A glutamate at the end of a helix, just past a run of alanines and leucines, marked the binding site on the target, an ArsR family transcriptional regulator. The binder was an antibody Fv, with residues numbered sequentially along each chain. All structures and binding outcomes here were computed, and none was measured.

Target sequence: MVQFVHPARDDISLEGVLGALSDPMRLRIVKALLAEGDCLSCSAAAPCPEMAKSTLSNHFRVLRDAGLIQTTKKGVENRNTVREADINARFPGLLKAILKHAGE

Starting design: VH: EVHLVESGGALVKPGGSLKLSCAASGFTSDGGRESWVRQTPDKRLEWVATISLFLDDAYYPDSVKGQFTISRDNAKNTLYLQMSSLKSEDTAMYYCSIRRGGTMDYWGQGTSVTVSS VL: DVLMTQTPLSLPVSLGDQASISCKSSQSLNEFDFFNRREWYLQKPGQSPKLLVYKTSQRASGVPDRFSGSGSGTDFTLKISRVEAEDLGTYYCFQSLEPSLAFGGGTKLEIK

Modelled complex:
């Protein structure tokens, strides 16, 4: 069983979150994950049409390392969910404020 | 277990207004989207409105934009569809649905709206 | 808006037959659709639609393995390898292209 490493809530930094969200694609990934509820995978079965799989996998790694998403392996696919409770506990209102302006 | 119950469907005259309700139970709001989908008499399914729970944004197809308004009362755990300027084309069974895990696993039983003179 | 063209509209079969239903979208997935959201739903008379297949080819919980989905680009297909009486009803393909949701016109699977 492969486990992904995620920062603890108290280790999530403001700089890490802002840095991870300073990319238009990562903003759209987080926004899309929230629209789908508790998990979704952009796996080999559903590759993004305009992006190489290695580039997309790196976007998920950056988000995971910043503490924005939780990745869990289920069978052959990864399930990703936004760590909304942790981000809101650390930085109340921040994620919603950022995402309201994503794509403007 | 998520359970959805639609209500408020009625027979109305053209030009009338109607407000549909979808009462949800077994549901905790922590993301996702809630939608209204209608089924016309010829059995076609048509999306008519979606609300994003996290962003509090609403989306509509062009066919009903400006005519329908989706809203939610989080205290009552109830989704609404306000319909105005109703036309015969709006005659349908109206379902509410919730997308969780990327799919529409949860549908209500529907409430019937008939627009007829 | 996304247009979904589903064929055939009516599919009469004998029990035990293989059945195939096709769906064509006016748009393929793009950079705004990070996730594979090609789905199939079955609606039996008097019931609301129920999910059969998601992510093009993944069967929902409790769906028999005689159902299989496939597809790429704008085209996707549902196959039933051996039709049983419980499979009768109307099938709908579905695609999400954020924020739009689109259903196919439906296919009534019925006994000859």
């Amino acid at each position: 069983m492969v486990q992904f490493v995620h920062p603890a809530r108290d280790d999530i930094s403001l700089e890490g979150v802002l840095g991870a969200l300073s990319d238009p694609m990562r903003l759209r990934i987080v926004k899309a994950l929230l629209a789908e509820g508790d998990c979704l995978s952009c796996s080999a079965a559903a590759p993004c049409p305009e992006m190489a799989k290695s580039t997309l996998s790196n976007h998920f790694r950056v988000l995971r390392d910043a503490g924005l998403i939780q990745t869990t392996k289920k069978g052959v696919e990864n399930r990703n969910t936004v760590r909304e409770a942790d981000i809101n506990a650390r930085f109340p209102g921040l994620l919603k404020a950022i995402l309201k302006h994503a794509g403007e | 277990e998520v359970h959805l119950v639609e209500s408020g469907g009625a027979l109305v005259k053209p030009g009338g207004s109607l407000k549909l309700s979808c009462a949800a139970s077994g549901f905790t709001s922590d993301g996702g989207r809630e939608s209204w989908v209608r089924q016309t008499p010829d059995k076609r399914l048509e999306w008519v409105a979606t609300i994003s729970l996290f962003l509090d944004d609403a989306y509509y197809p062009d066919s009903v934009k400006g005519q329908f308004t989706i809203s939610r009362d989080n205290a009552k755990n109830t989704l609404y569809l306000q319909m105005s300027s109703l036309k015969s084309e709006d005659t349908a069974m109206y379902y509410c649905s919730i997308r969780r895990g990327g799919t529409m696993d949860y549908w209500g039983q529907g409430t019937s709206v008939t627009v007829s003179s | 808006d996304v247009l979904m063209t589903q064929t055939p509209l009516s599919l009469p079969v004998s029990l035990g037959d293989q059945a195939s239903i096709s769906c064509k979208s006016s748009q393929s997935l793009n950079e705004f659709d990070f996730f594979n959201r090609r789905e199939w739903y079955l609606q039996k008379p008097g019931q609301s639609p129920k999910l059969l297949v998601y992510k093009t080819s993944q069967r929902a919980s409790g769906v028999p393995d005689r159902f299989s989905g496939s597809g790429s680009g704008t085209d996707f297909t549902l196959k039933i390898s051996r039709v049983e009486a419980e499979d009768l009803g109307t099938y709908y393909c579905f695609q999400s292209l954020e924020p739009s949701l689109a259903f196919g016109g439906g296919t009534k699977l019925e006994i000859k």

In the starting design, that glutamate, target Glu36, formed salt bridges with heavy-chain Arg99 and light-chain Arg37, while phenylalanines from both chains covered nearby hydrophobic surfaces. Each trial was made on the best design so far, called the baseline.

Trial 1 put isoleucine in place of heavy-chain Gly102, which grazed target Glu36, and tryptophan in place of light-chain Phe34, which lay against target Met25, Arg28, Ile29 and Cys48. Predicted binding was about as strong as in the baseline, and neither mutation was kept. In a shifted pose, the isoleucine reached target Asp38 and Cys39, and the tryptophan met target Ile29, Cys39, Cys42 and Phe60, perhaps trading one hydrophobic patch for a comparable one.

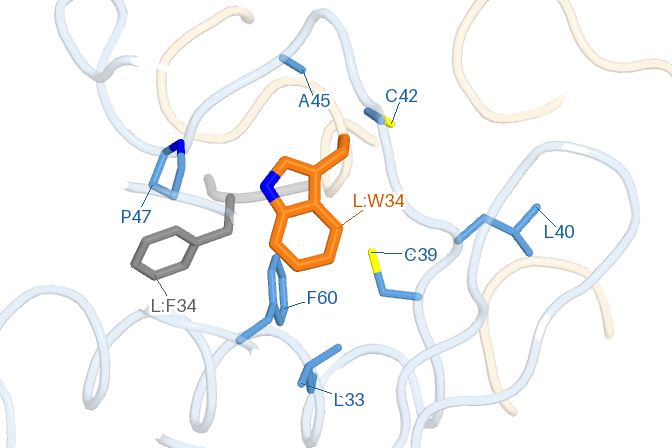
Tryptophan (new, orange) in place of light-chain Phe34 (old, gray) near target Cys39, Cys42 and Phe60 (blue), with the old binder overlaid on the new pose. Each close-up shows one of several predicted models, with close polar atoms joined by dashes; the text follows the consensus of the predictions, so the two can differ.

Trial 2 put threonine in place of heavy-chain Arg33, which touched target Ala35, and asparagine in place of light-chain Phe35, which covered target Ala32, Leu33, Ser41 and Cys42. The pair was expected to leave affinity roughly intact and was dropped. Threonine still touched target Ala35, while asparagine rested on target Glu36 and hydrogen-bonded to the target's Ala32 backbone, possibly offsetting the lost ring.

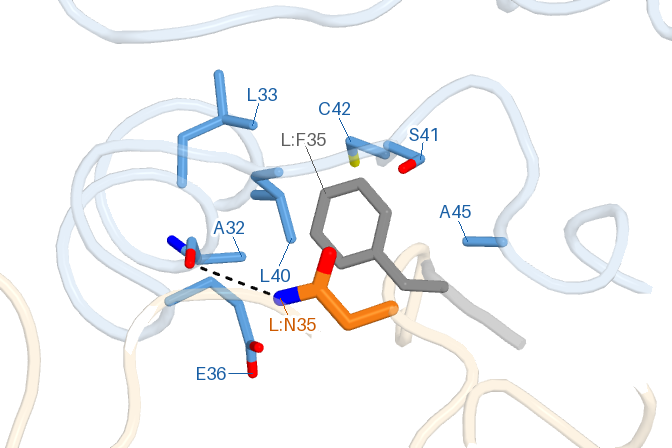
Asparagine in place of light-chain Phe35, near target Ala32, Leu33 and Glu36.

Trial 3 put serine in place of heavy-chain Gly31, which skimmed target Leu34 and Gly37, and tyrosine in place of heavy-chain Arg33, beside target Ala35. Modelled binding strength seemed higher than for the baseline, and both mutations were carried forward. Serine brushed target Glu84, tyrosine stayed on target Ala35, and light-chain Phe35 gained contact with target Ile29. These small changes did not clearly explain the gain.

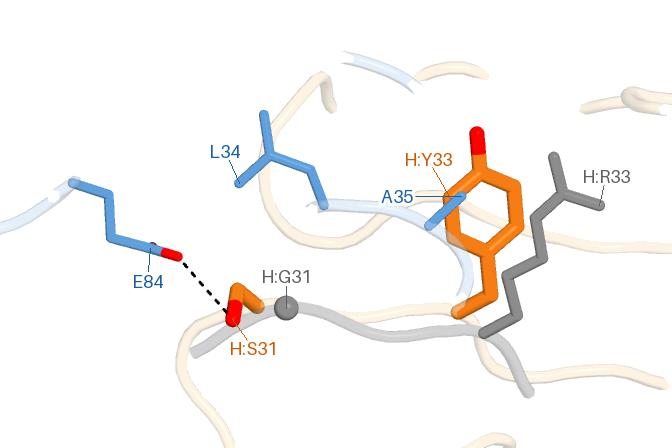
Serine and tyrosine in place of heavy-chain Gly31 and Arg33, near target Leu34, Ala35 and Glu84.

Trial 4 put isoleucine in place of light-chain Phe35, then on target Ile29 and Ala32, and arginine in place of light-chain Asn36, which had no lasting contact. The pair likely disfavored complex formation, by prediction, and was dropped. The variant could not be placed reliably, so its contacts offered no explanation.

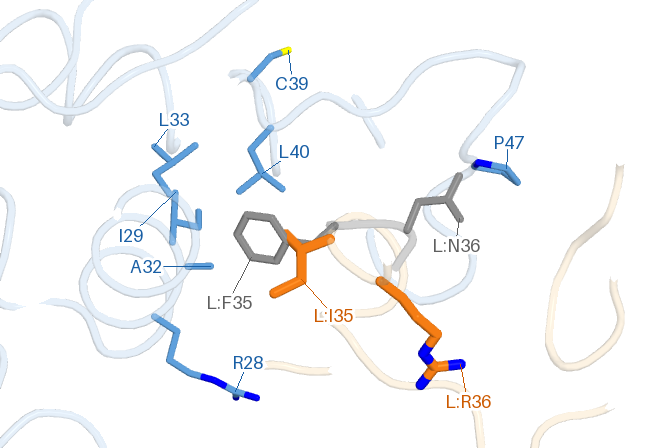
Isoleucine and arginine in place of light-chain Phe35 and Asn36, near target Arg28, Ile29 and Ala32.

Trial 5 put tyrosine in place of heavy-chain Phe54, which sat among target Leu34, Glu84, Leu95 and Lys96. It also put glycine in place of heavy-chain Arg99 and leucine in place of heavy-chain Gly101, both then only grazing target Glu36 and its neighbors, and serine in place of light-chain Asp33, which brushed target Pro47 and Cys48. The variant's predicted binding fell far short of the baseline, which stood. No dependable pose emerged, and the four effects could not be separated.

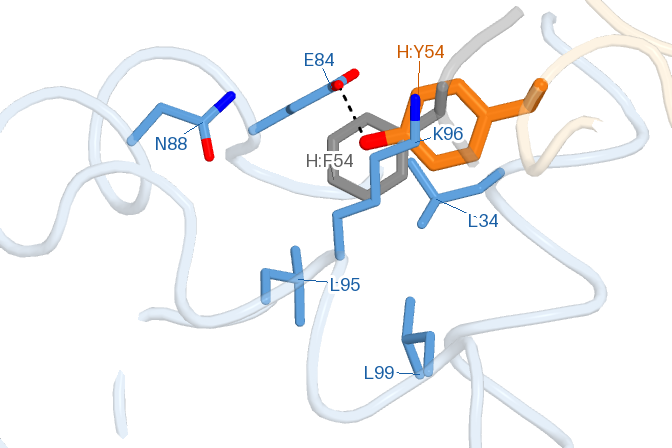
Tyrosine in place of heavy-chain Phe54, near target Leu34, Glu84, Leu95 and Lys96.

Trial 6 put glutamine in place of heavy-chain Asp57, salt-bridged to target Lys100, and tyrosine in place of light-chain Phe32, which leaned on target Arg28. The computed bond with the target was about as strong as before, and neither was kept. The pose moved, the glutamine and heavy-chain Leu55 lay against target Lys100, and the tyrosine added a backbone hydrogen bond with target Arg28. These contacts may have compensated for the lost salt bridge.

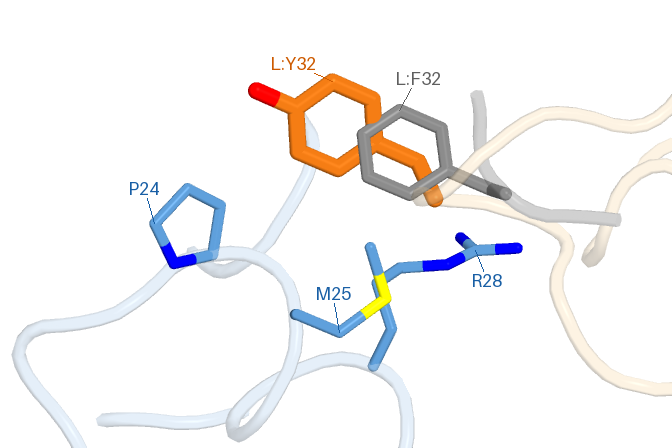
Tyrosine in place of light-chain Phe32, near target Met25 and Arg28, with the old binder overlaid on the new pose.

Trial 7 put asparagine in place of heavy-chain Ser31, just within reach of target Glu84, and leucine in place of light-chain Phe32, on target Arg28. These mutations were expected to leave affinity much the same and were set aside. In an altered pose, asparagine hydrogen-bonded to target Glu84 and leucine stayed on target Arg28, suggesting that this contact did not require a ring.

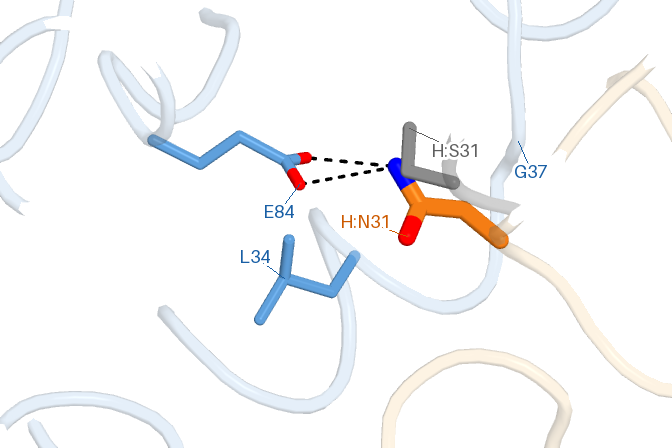
Asparagine in place of heavy-chain Ser31, near target Leu34, Gly37 and Glu84.

Trial 8 put leucine in place of both heavy-chain Gly32, which skimmed target Leu34 and Ala35, and heavy-chain Phe54, on the patch around target Leu34 and Leu95. Predicted binding strength seemed far lower than for the baseline, and both were dropped. No pose was trustworthy. A side chain where glycine had approached the helix may have caused crowding, but neither mutation was tested alone.

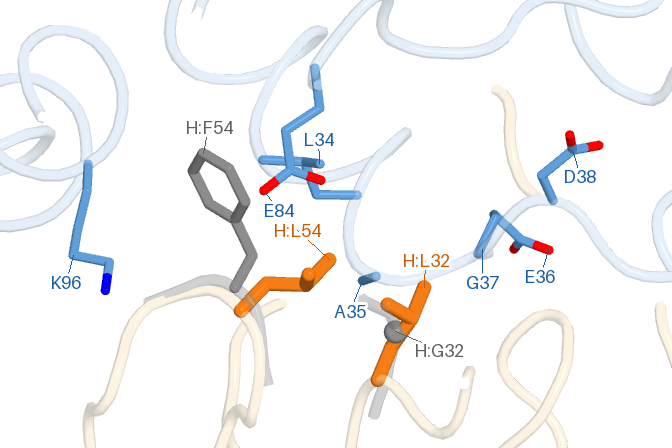
Leucines in place of heavy-chain Gly32 and Phe54, near target Leu34, Ala35, Glu84 and Lys96.

Trial 9 put glutamine in place of heavy-chain Leu55, which touched target Lys96 and Leu99 and made a backbone hydrogen bond with target Lys100, and tyrosine in place of light-chain Phe32, on target Arg28. The pair was predicted to disfavor complex formation heavily and was discarded. The complex had no reliable geometry. Since the same tyrosine was tolerated in trial 6, the likelier cause was a polar amide on a hydrophobic surface.

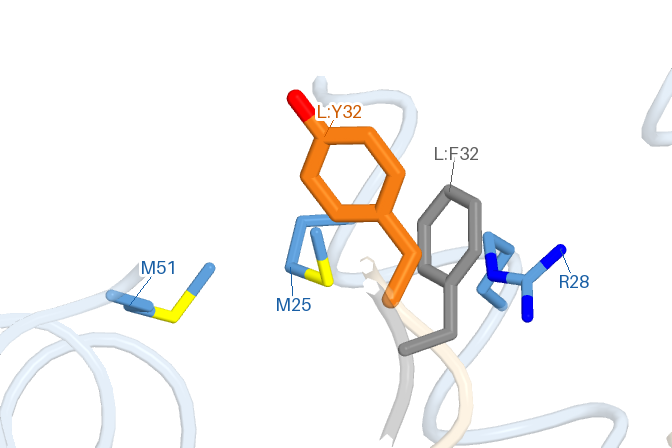
Tyrosine in place of light-chain Phe32, near target Met25, Arg28 and Met51.

Trial 10 put lysine in place of heavy-chain Asp30, which brushed target Glu84, and tyrosine in place of light-chain Phe34, then on target Ile29 and Leu56. The variant's modelled binding paralleled the baseline, which was retained. Lysine found no steady partner, and tyrosine lay on target Leu56 and Phe60, a patch that apparently accepted various aromatic rings.

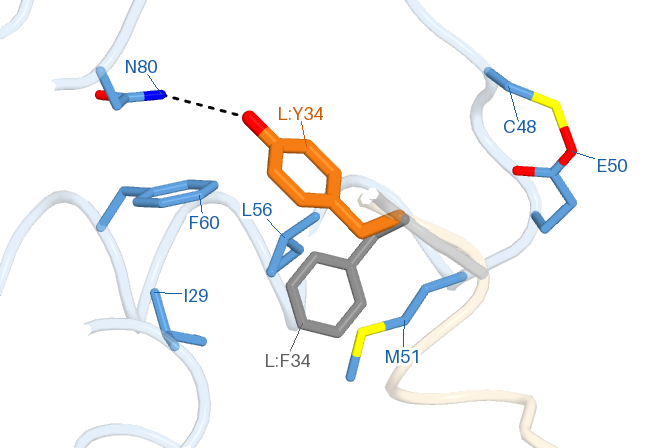
Tyrosine in place of light-chain Phe34, near target Ile29, Leu56 and Phe60.

Trial 11 put serine in place of heavy-chain Asp30, near target Glu84, and arginine back in place of heavy-chain Tyr33, on target Ala35. It also put threonine in place of heavy-chain Ser52 and asparagine in place of light-chain Ser96, neither previously in steady contact. The predicted bond with the target was far stronger, and this variant became the baseline.

The pose shifted. Heavy-chain Ser30 hydrogen-bonded to target Glu84, heavy-chain Arg33 bonded backbone to backbone with target Ala35, and heavy-chain Ser31 settled on target Leu34. The threonine only grazed target Ala35, and the asparagine had no steady contact. Exchanging an acid for a hydroxyl beside a glutamate plausibly helped, although no single mutation could be credited.

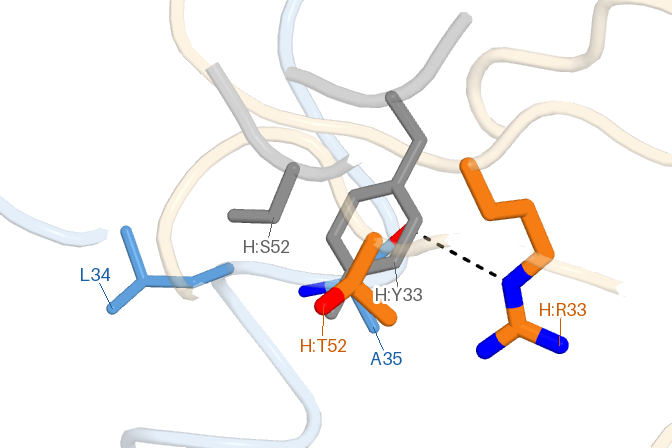
Arginine and threonine in place of heavy-chain Tyr33 and Ser52, near target Leu34 and Ala35.

Trial 12 put serine in place of heavy-chain Gly102 and leucine in place of light-chain Pro99, neither of which had consistently reached the target. The pair was expected to raise affinity and was carried forward. In a shifted pose, serine hydrogen-bonded to target Asp38 and touched target Leu40, while leucine covered target Ala35. Heavy-chain Arg33, Thr52 and Phe54 also gained contacts with target Glu36, Ala35 and Lys96, respectively. Two idle positions seemed to have found suitable partners, a hydroxyl meeting an acid and a hydrocarbon meeting a methyl group.

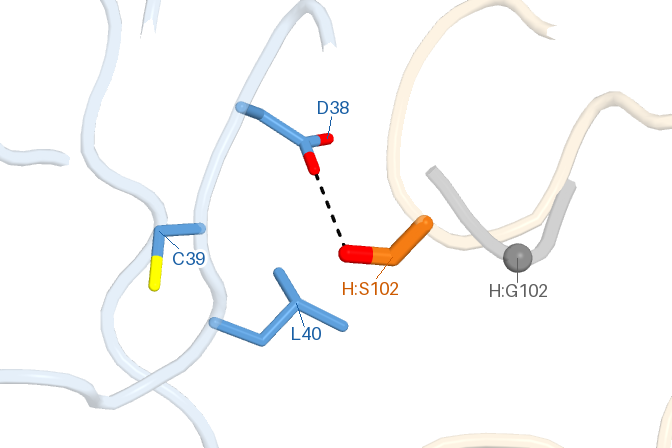
Serine in place of heavy-chain Gly102, near target Asp38, Cys39 and Leu40.

Trial 13 put threonine in place of heavy-chain Ser31, on target Leu34, and alanine in place of heavy-chain Leu55, among target Lys31, Lys96, Leu99 and Lys100. It also put proline in place of light-chain Phe34, on target Ile29, Cys42, Leu56 and Phe60, and leucine in place of light-chain Phe35, on target Ala32, Leu33 and Cys39. Computed binding strength seemed lower than for the baseline, and none was kept.

Threonine held its contact, but alanine scarcely reached target Lys96, proline met only target Ile29 and Ala32, and leucine lay on target Ala32 and Glu36. Heavy-chain Asp57 lost its salt bridge, and other polar contacts rearranged. Reduced hydrophobic coverage was a plausible cause.

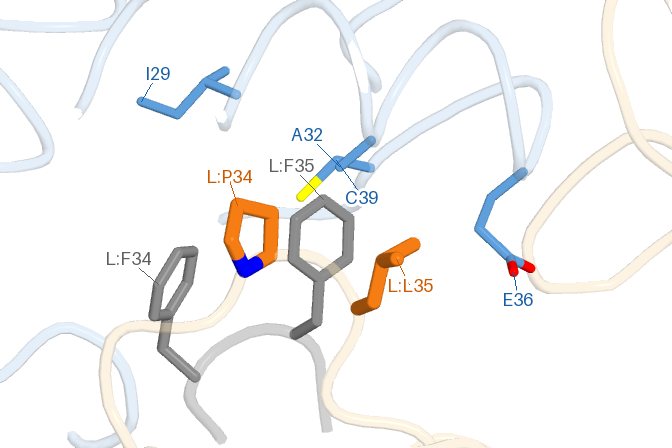
Proline and leucine in place of light-chain Phe34 and Phe35, near target Ile29, Ala32 and Glu36, with the old binder overlaid on the new pose.

Trial 14 put threonine in place of heavy-chain Ser30, hydrogen-bonded to target Glu84, and aspartate in place of heavy-chain Ser31, on target Leu34. As modelled, the pair likely left complex formation unaffected, and it was not adopted. Both contacts survived, which may explain why the new negative charge near target Glu84 was tolerated.

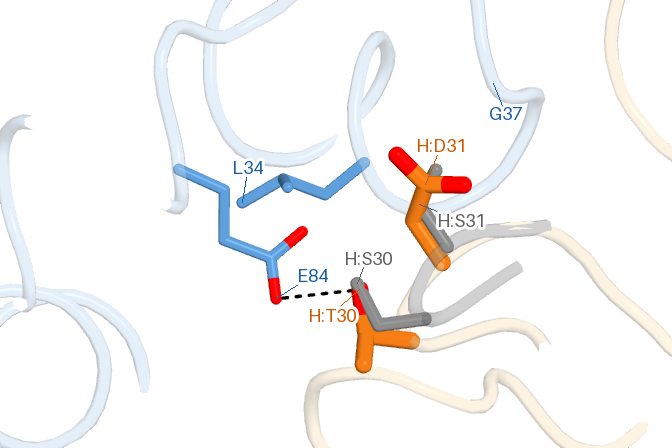
Threonine and aspartate in place of heavy-chain Ser30 and Ser31, near target Leu34, Gly37 and Glu84.

Trial 15 put proline in place of light-chain Leu29, which rested on target Pro49, and valine in place of light-chain Thr56, which had no stable contact. Predicted binding paralleled the baseline, which stayed. Proline only brushed target Pro47 and Cys48, and valine found no partner. Light-chain Phe34 gained target Pro47 while light-chain Lys55 lost target Leu40, perhaps an even exchange.

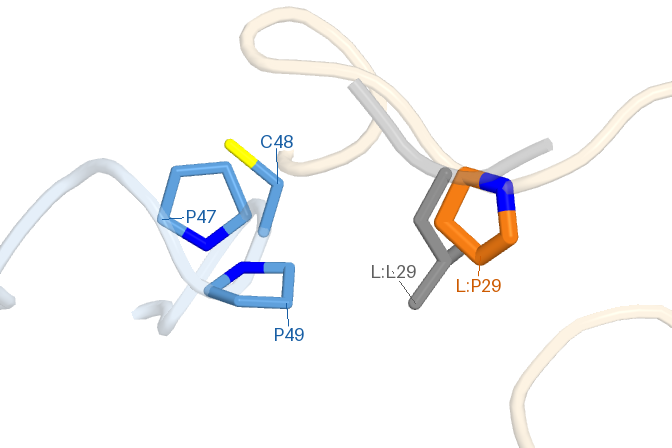
Proline in place of light-chain Leu29, near target Pro47, Cys48 and Pro49.

Trial 16 put isoleucine in place of heavy-chain Phe54, on target Leu34, Glu84, Leu95 and Lys96, and alanine in place of light-chain Arg37, which salt-bridged target Glu36 and hydrogen-bonded to the target's Asp38 backbone. The modelled bond with the target was about as strong as in the baseline, and neither was kept. Isoleucine retained only target Leu34 and Glu84, alanine made no steady contact, and polar links to target Glu77 and Glu84 vanished elsewhere. The contacts did not explain this tolerance.

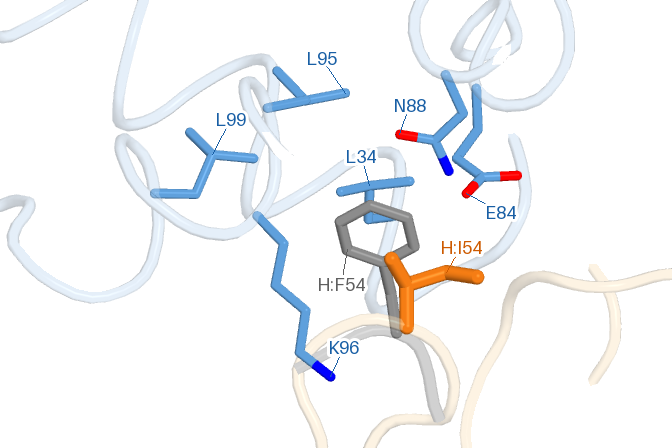
Isoleucine in place of heavy-chain Phe54, near target Leu34, Glu84, Leu95 and Lys96.

Trial 17 put leucine in place of heavy-chain Arg33, which salt-bridged target Glu36 and bonded to the target's Ala35 backbone, and serine in place of light-chain Phe35, on target Ala32, Leu33 and Cys39. The pair was expected to lower affinity greatly and was discarded. Leucine kept only the backbone bond, serine merely grazed target Glu36, and heavy-chain Thr52, Phe54 and Ser102 lost contacts. Losing charge pairing and hydrophobic cover together probably mattered, although trial 2 had tolerated other replacements at both positions on an earlier baseline.

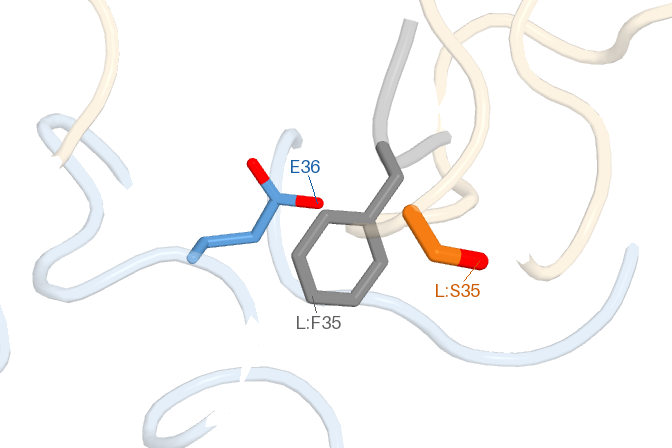
Serine in place of light-chain Phe35, near target Glu36, with the old binder overlaid on the new pose.

The best design came from trial 12, with predicted binding far better than at the start. It carried heavy-chain Ser30, Ser31, Thr52 and Ser102, and light-chain Asn96 and Leu99.

Final design: VH: EVHLVESGGALVKPGGSLKLSCAASGFTSSSGRESWVRQTPDKRLEWVATITLFLDDAYYPDSVKGQFTISRDNAKNTLYLQMSSLKSEDTAMYYCSIRRGSTMDYWGQGTSVTVSS VL: DVLMTQTPLSLPVSLGDQASISCKSSQSLNEFDFFNRREWYLQKPGQSPKLLVYKTSQRASGVPDRFSGSGSGTDFTLKISRVEAEDLGTYYCFQNLELSLAFGGGTKLEIK

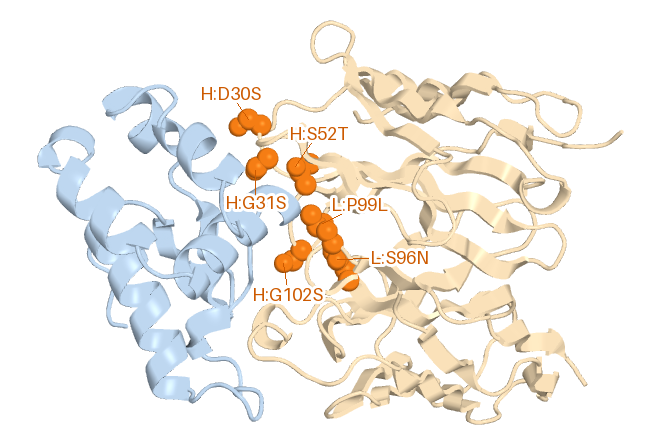
The final complex, with the target pale blue, the binder pale orange and side chains differing from the start as orange spheres.

The predictions favored a polar center with hydrophobic flanks. At the center, target Glu36 was held by heavy-chain Arg33, light-chain Arg37 and Asn96, and the backbone of heavy-chain Gly101, although the light-chain arginine was dispensable in one variant. Small hydroxyl side chains at heavy-chain positions 30 and 102 suited target Glu84 and Asp38, and light-chain Leu99 suited target Ala35. On one flank, the predictions favored sizable hydrophobic residues at heavy-chain positions 54 and 55, against target Leu34, Leu95 and Leu99. On the other, they favored an aromatic ring at light-chain position 34, toward target Phe60, with light-chain Phe35 beside it.

Because mutations always came in groups, the warnings remained inferences. The predictions argued against bulk at heavy-chain Gly32 or Gly101, a small or polar residue in place of heavy-chain Leu55, shrinking light-chain Phe34 and Phe35 together, and giving up the heavy-chain Arg33 salt bridge along with the light-chain Phe35 ring.